Engineer: The target is the N-terminal Rossmann domain of Helicobacter pylori ketol-acid reductoisomerase.

Target sequence: LPVYYDKDIDLGVIQSLQVGIIGYGAQGEAQALNLRDSKVKVRIGLYQGSLSVSKAKKEGFEVLGVKELVQQSDVIMALLPDELHKEVLEKEVIPFLKEGQIVGFAHGFSVHFNQVVLPKGVGAILVAPKGPGSALREEYLKNRGLYHLIAIEQESSKNNAKAVALSYAKAMGGGRMGVLKT

Starting nanobody, numbered sequentially like the target: EVQLVESGGGLVQPGGSLTLSCAASGFTVRDSIMAWYRQAPGKKRELVAGISRDGSTNYMDSVKGRFTISRDNAKNSVYLQMNSLRAEDTAVYYCAALVVDKERRRTGDRYWGQGTLVTVSS

Computed backbone of the complex, before any changes:
């Protein structure tokens, strides 16, 4: 299987796009911090009243409602608890998607992607760091990284889904250890 | 051929009620994600209400408690009951479907009806 390293990946691809992360648990926080440190534009999407809103704001992120985040993002990374994935995607994400956007998942991809239907022309990608959020952040700060798995399930009508998935993974430090395309 | 035909729009006084209907053909409503959108002059089209394949519903905040989306799988139709209508509800209402691609079950095509005008005015 092909393995990609920093030298193989154009970080500029993800840097040119607006990323929205839905969810701010351990994985969401780590991804947001790594992306921002890699000069990626990142906003956080949370439900009103979420306990994570104050934490995300304290760490310097703009926080929007989920619908507003989707409408203002090129790439939407869905980092939701497994039991909420279908409900949030169907109610707050999919109705607001437009051709050209990309929806991404970190783990449980085959389960979560099988639970929903995406509009044609919206990309679907997996970008899965191989470790918990704490390790993802810690290794990044040490100028190391975790292995990442990527997969492209559906192409975007405007953005190259493979290039975006690779660039996203590089921004999280994955190209330092290896990004494996499946 | 997928078709969505809206009906039931018209002129109504504030506080009144209307029921919009959407008759679907060329696909099965039960297996699709159905929604009502509206567009007022000079405004962006906005989601009003949706109903998922499992029957769960969602609504925009300004219509919660006043509007109800429902479907009749036997008639292959979707409805929007609109109560306590206000002037700001004046818009063209569009039935929309996300119809699952039978070859790629996780991909759907989005279809729109032609719209039905609802005018809320004295």
């Amino acid at each position: 299987l092909p393995v990609y390293y920093d030298k193989d990946i154009d970080l500029g691809v993800i840097q040119s796009l607006q990323v929205g992360i839905i969810g701010y648990g351990a994985q969401g926080e780590a991804q947001a911090l790594n992306l921002r440190d890699s000069k990626v534009k990142v906003r956080i999407g949370l439900y009103q009243g979420s306990l994570s809103v104050s934490k995300a704001k304290k760490e310097g992120f703009e926080v929007l409602g989920v619908k507003e985040l989707v409408q203002q993002s090129d790439v939407i990374m869905a980092l939701l608890p497994d039991e909420l994935h279908k409900e949030v995607l169907e109610k707050e994400v999919i109705p607001f998607l437009k051709e050209g956007q990309i929806v991404g998942f970190a783990h449980g991809f085959s389960v979560h992607f099988n639970q929903v239907v995406l509009p044609k022309g919206v990309g679907a990608i997996l970008v899965a760091p191989k470790g918990p959020g704490s390790a993802l952040r810690e290794e990044y700060l040490k100028n190391r990284g975790l292995y990442h798995l990527i997969a492209i399930e559906q192409e975007s009508s405007k953005n190259n889904a493979k290039a975006v998935a690779l660039s996203y993974a590089k921004a999280m430090g994955g190209g330092r250890m290896g990004v494996l395309k499946t | 051929e997928v078709q969505l035909v809206e009906s039931g729009g018209g002129l109504v006084q504030p506080g009144g009620s209307l029921t919009l209907s959407c008759a679907a053909s060329g696909f099965t409503v039960r297996d699709s994600i159905m929604a009502w959108y509206r567009q007022a002059p000079g405004k962006k089209r906005e989601l009003v209400a949706g109903i998922s394949r499992d029957g769960s519903t969602n609504y925009m905040d300004s219509v919660k408690g006043r509007f109800t989306i429902s479907r009749d799988n036997a008639k292959n139709s979707v409805y929007l009951q609109m109560n306590s209508l206000r002037a700001e509800d004046t818009a063209v209402y569009y039935c929309a479907a996300l119809v699952v691609d039978k070859e790629r079950r996780r991909t759907g095509d989005r279809y729109w009806g032609q719209g039905t005008l609802v005018t809320v005015s004295s």

Analyst: All structures and outcomes here are computed predictions, unconfirmed by experiment.

Engineer: What does the first trial, R106E+T107R in CDR3, do?

Analyst: It ranks lower than the starting design, which remains the parent. The binder's Arg106 lies against target Phe113 and Asn114 and forms a salt bridge with Glu153, while its Thr107 touches target Lys120 and Gln154. The variant has no reliable placement. Both swaps could bring like charges together, which may explain the loss.

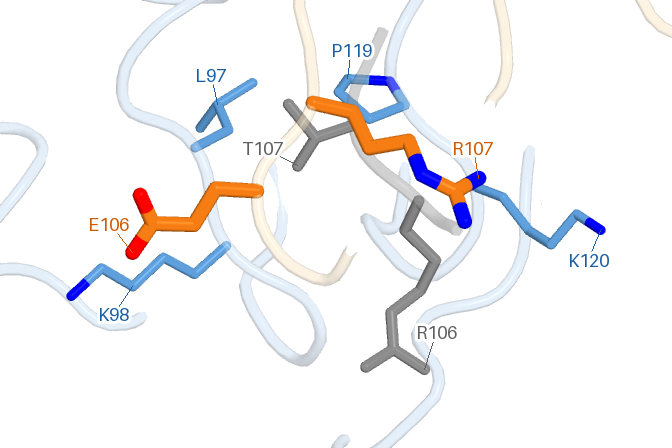
R106E+T107R near target Leu97, Lys98, Pro119 and Lys120, with the old binder overlaid on the new pose, old side chains gray, new ones orange and target residues blue. Each close-up shows one of several predicted models, with close polar atoms joined by dashes; a bond that most other predictions lack is treated as absent in the text.

Engineer: What about S52A+R105P, in CDR2 and CDR3?

Analyst: The ranking hardly moves, so the parent stays. Binder Ser52 hydrogen-bonds to target Glu90, whereas alanine, lacking the hydroxyl, simply rests against it. Position 105 only grazes target Val117 as either arginine or proline.

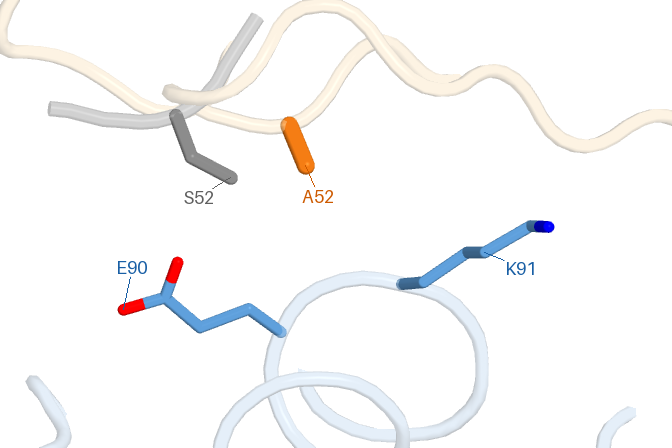
S52A beside target Glu90 and Lys91.

Engineer: And V100A+R110W, both in CDR3?

Analyst: This pair is predicted to boost binding greatly and becomes the parent. Binder Arg110 hydrogen-bonds to the backbone of target Ile94 and Leu97; tryptophan instead lies against Pro95 and Pro119. The smaller Ala100 keeps valine's contact with target Val117, and binder Ile33 now meets target Glu90 and Ile94. Aromatic rings pair well with prolines, a plausible source of the gain, though neither swap is tested alone.

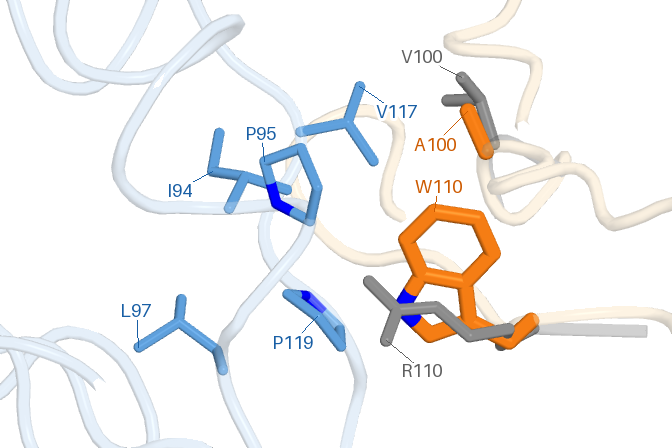
V100A+R110W among target Ile94, Pro95, Leu97, Val117 and Pro119.

Engineer: How does S32N+D101Y fare, in CDR1 and CDR3?

Analyst: It ranks about level with the parent and is not kept. Binder position 32 has no lasting contact either way. Tyr101 reaches target Lys120, where aspartate has no steady partner in this comparison, but framework Leu47 loses target Pro95.

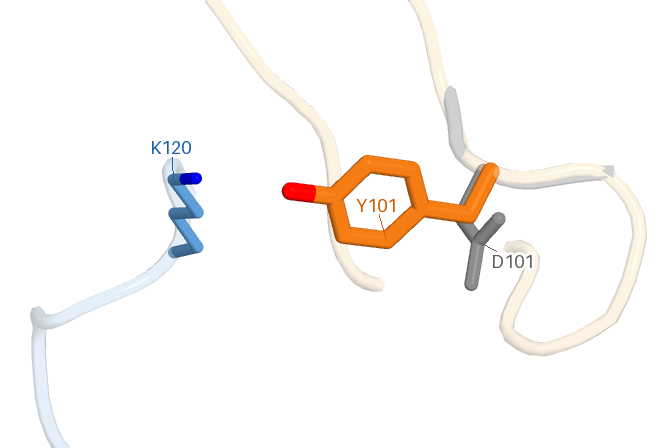
D101Y beside target Lys120.

Engineer: What happens with D101W+R106W in CDR3?

Analyst: Predicted binding is essentially unchanged, and the parent stays. Binder Trp101 leans on target Lys120. Trp106 gives up arginine's contacts with target Asn114 but keeps Phe113 and the backbone hydrogen bond to Leu118. Arginine therefore seems replaceable here, at least in this pairing.

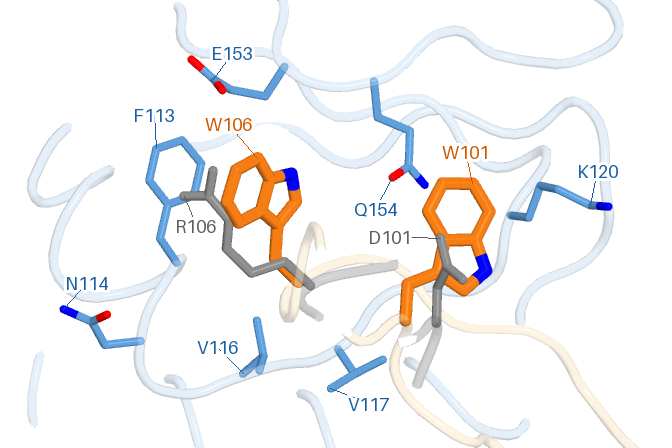
D101W+R106W with target Phe113, Asn114, Lys120 and neighbours.

Engineer: And R104G+R106T, in the same loop?

Analyst: That ranks far lower and is dropped. Binder Arg104 only brushes target Glu153 and Gln154, and glycine makes no steady contact. Thr106 retains the contacts with target Phe113, Asn114 and Leu118, except for the hydrogen bond to Asn114. Trp106 also lacks that bond, so its loss is a poor explanation. A smaller side chain at 106 or a loop loosened by glycine might be responsible.

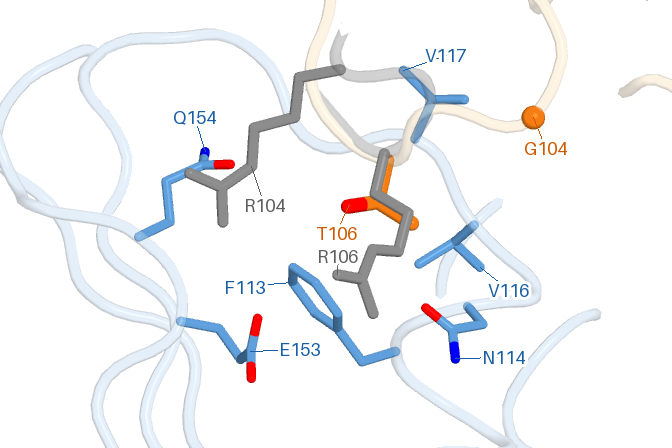
R104G+R106T near target Phe113, Asn114, Glu153 and Gln154.

Engineer: What comes of I33R+R104Y+R106G, across CDR1 and CDR3?

Analyst: The trio is predicted to diminish binding sharply, so the parent stands. The variant cannot be placed with confidence, leaving its contacts unknown. Arginine adds charge where binder Ile33 meets target Glu90 and Ile94, and glycine removes the side chain covering target Phe113. Either could hurt, as could the tyrosine.

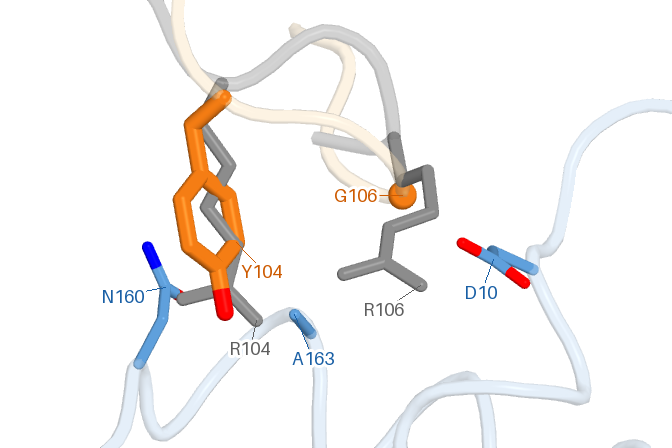
R104Y+R106G near target Asp10, Asn160 and Ala163, with the old binder overlaid on the new pose.

Engineer: How about R53N+A100L+R105I, in CDR2 and CDR3?

Analyst: It ranks much lower and is discarded. In the parent, binder Arg53 forms a salt bridge with target Glu90 and a hydrogen bond to the Gln115 backbone, despite the like charge of Lys86 nearby. Asparagine lacks that charge and reach, and Leu100 may crowd target Val117, which position 105 only skims. With no dependable pose, these remain guesses.

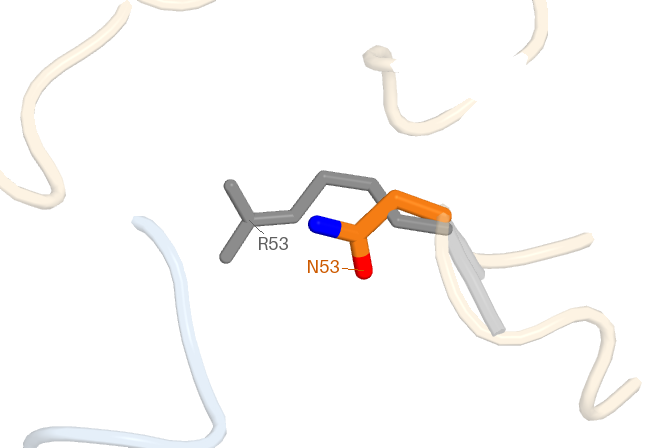
R53N, with the old binder overlaid on the new pose and no target residue close enough to draw.

Engineer: What does R53I+T107S do in those two loops?

Analyst: It is predicted to diminish binding, and the parent is retained. Binder Ile53 touches target Glu90 but loses arginine's salt bridge and hydrogen bond, while binder Asp54 now sits near that same acid. Ser107 keeps the hydrogen bond to target Gln154 but loses threonine's packing against it and Lys120. Both repulsion and looser packing may contribute.

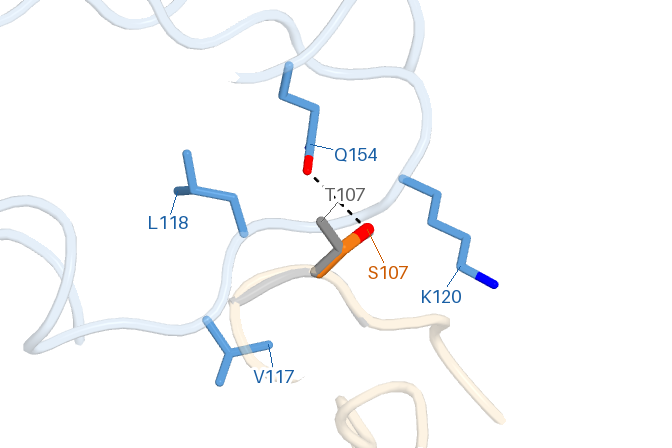
T107S with target Val117, Leu118, Lys120 and Gln154.

Engineer: And R53L+S56E+G108S, also in CDR2 and CDR3?

Analyst: The rank is about the same, so nothing is carried forward. The pose differs, however. Binder Leu53 meets target Leu1, Val3 and Leu180, and position 56 moves from target Lys91 to Tyr5. Position 108 trades backbone bonds with target Leu118 and Lys120 for one with Lys130. The tie therefore says little about what the original site tolerates.

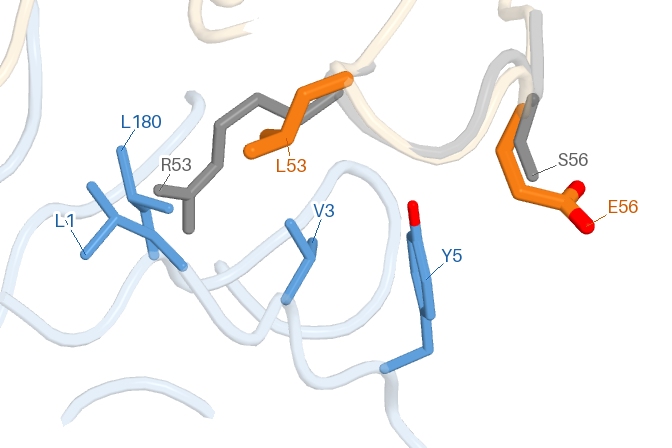
R53L+S56E near target Leu1, Val3, Tyr5 and Leu180, with the old binder overlaid on the new pose.

Engineer: What about R53Y+R106M?

Analyst: This trial ranks far lower than the parent, which stays. It removes both the CDR2 arginine paired with target Glu90 and the CDR3 arginine bonded to target Asn114. Losing polar contacts in two loops may be too much, but no trustworthy pose emerges to show it.

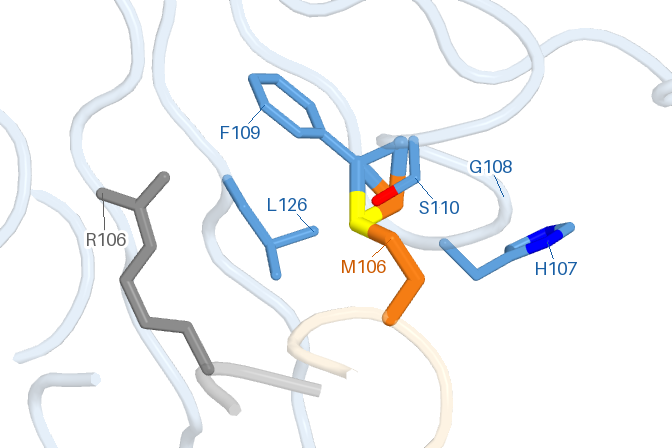
R106M near target His107, Phe109 and Leu126, with the old binder overlaid on the new pose.

Engineer: How does S52A+D54S do in CDR2?

Analyst: It ranks higher and becomes the parent. Binder Ala52 settles against target Glu90, which serine only grazes in the outgoing parent. Asp54 has no steady partner, whereas Ser54 hydrogen-bonds to target Glu87, as binder Ser56 now does too. Arg53 also engages target Glu90 more fully. Removing a negative charge probably helps the loop approach these helix glutamates.

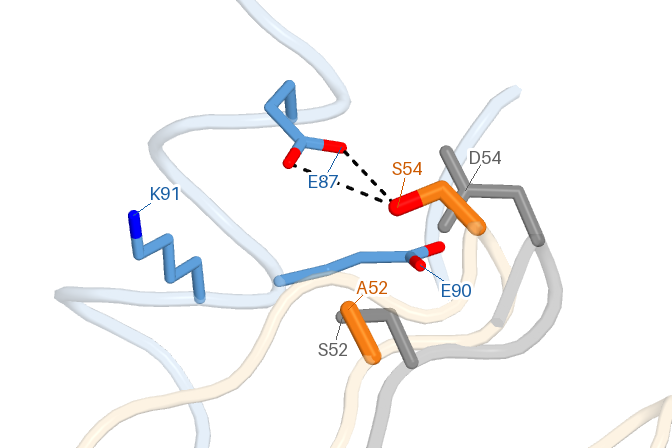
S52A+D54S beside target Glu87, Glu90 and Lys91.

Engineer: And D101Y+E103D+R105P in CDR3?

Analyst: Together they are predicted to boost binding, and all three are kept. Binder Asp101, salt-bridged to target Lys120 in this parent, gives way to a tyrosine lying against that lysine. Position 103 still has no steady contact, and 105 still skims target Val117. Proline may stiffen the loop, but D101Y and R105P each appear in earlier ties, and the contacts do not explain the gain.

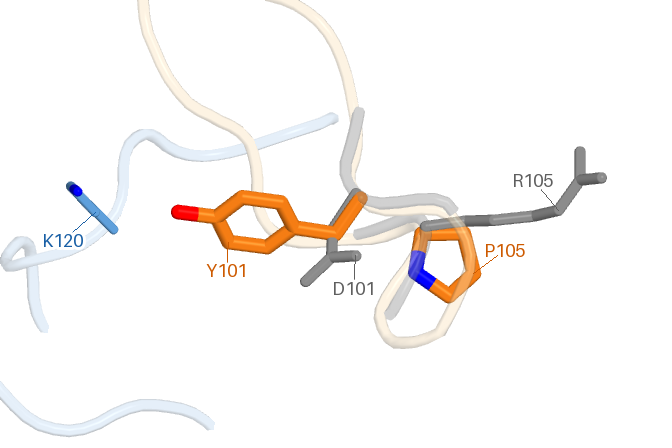
D101Y+R105P with target Lys120.

Engineer: What follows from R30K+S54D, in CDR1 and CDR2?

Analyst: The design ranks lower and is set aside. Binder position 30 has no steady contact with either side chain. Restoring Asp54 removes the hydrogen bond to target Glu87, and binder Ser56 and Ala52 lose their contacts with target Glu87 and Glu90, respectively. This supports the idea of charge repulsion, although the swap is not isolated.

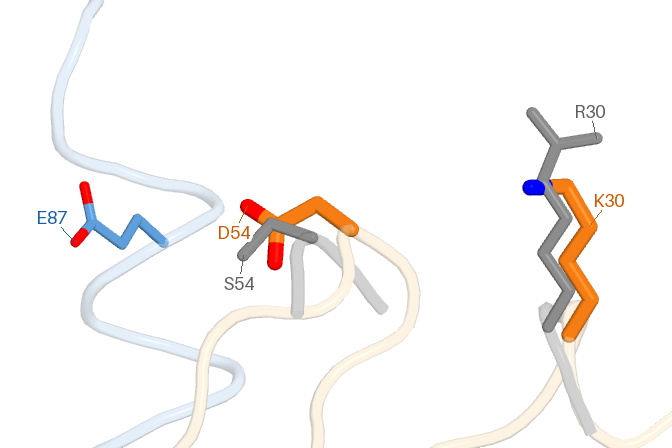
R30K+S54D with target Glu87.

Engineer: How about A100L+R106G in CDR3?

Analyst: These swaps are predicted to diminish binding severely, and the parent stands. No reliable pose is found. Leucine may be too bulky where binder Ala100 meets target Val117, and glycine cannot replace arginine's packing against target Phe113 and Asn114. Their effects cannot be separated.

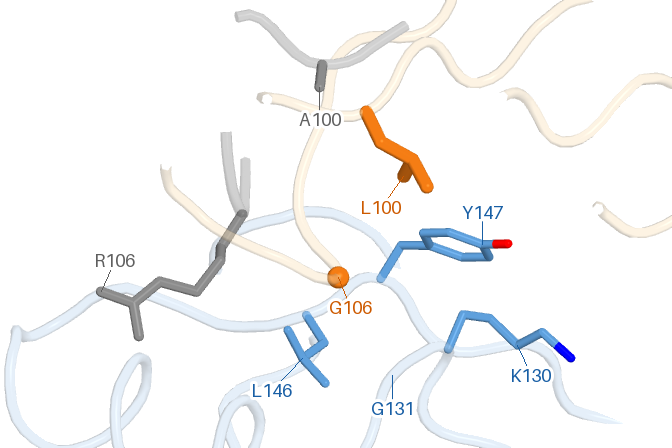
A100L+R106G near target Lys130, Gly131, Leu146 and Tyr147, with the old binder overlaid on the new pose.

Engineer: Which design is best overall?

Analyst: The one carrying S52A+D54S+V100A+D101Y+E103D+R105P+R110W. It ranks far higher than the start, with moderate confidence in its predicted interface.

Final sequence: EVQLVESGGGLVQPGGSLTLSCAASGFTVRDSIMAWYRQAPGKKRELVAGIARSGSTNYMDSVKGRFTISRDNAKNSVYLQMNSLRAEDTAVYYCAALVAYKDRPRTGDWYWGQGTLVTVSS

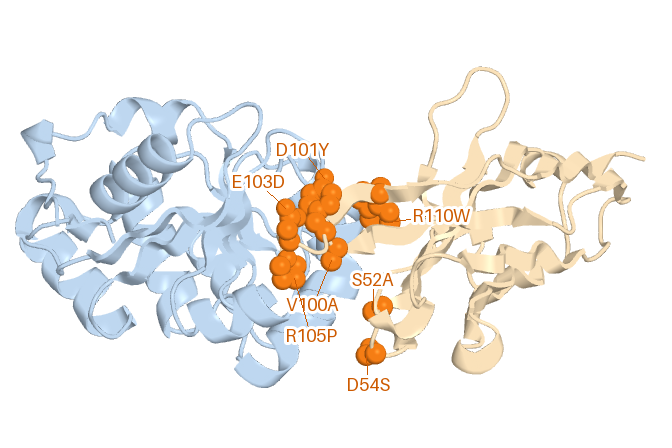
The final complex, with the target pale blue, the binder pale orange and side chains that differ from the start as orange spheres.

Engineer: What does this target want from a binder?

Analyst: The predictions favor a CDR3 lying along the target's loop from Val117 to Lys120, held by backbone bonds from binder positions 106 and 108. They favor Trp110 against target Pro95 and Pro119, paired with a small Ala100 on target Val117. Position 106 seems to suit arginine or tryptophan against target Phe113, while binder Tyr101, Thr107 and Asp109 surround target Lys120.

In CDR2, they favor Ala52 and Arg53 at target Glu90, and neutral hydrogen-bonding serines at 54 and 56 facing target Glu87. Binder Ile33 and Leu47 add hydrophobic contacts with target Ile94 and Phe96.

They argue against an acid at 54, leucine at 100, a small or acidic residue at 106, and giving up Arg53 at this site. Since every trial combines swaps, each single-position preference remains an inference.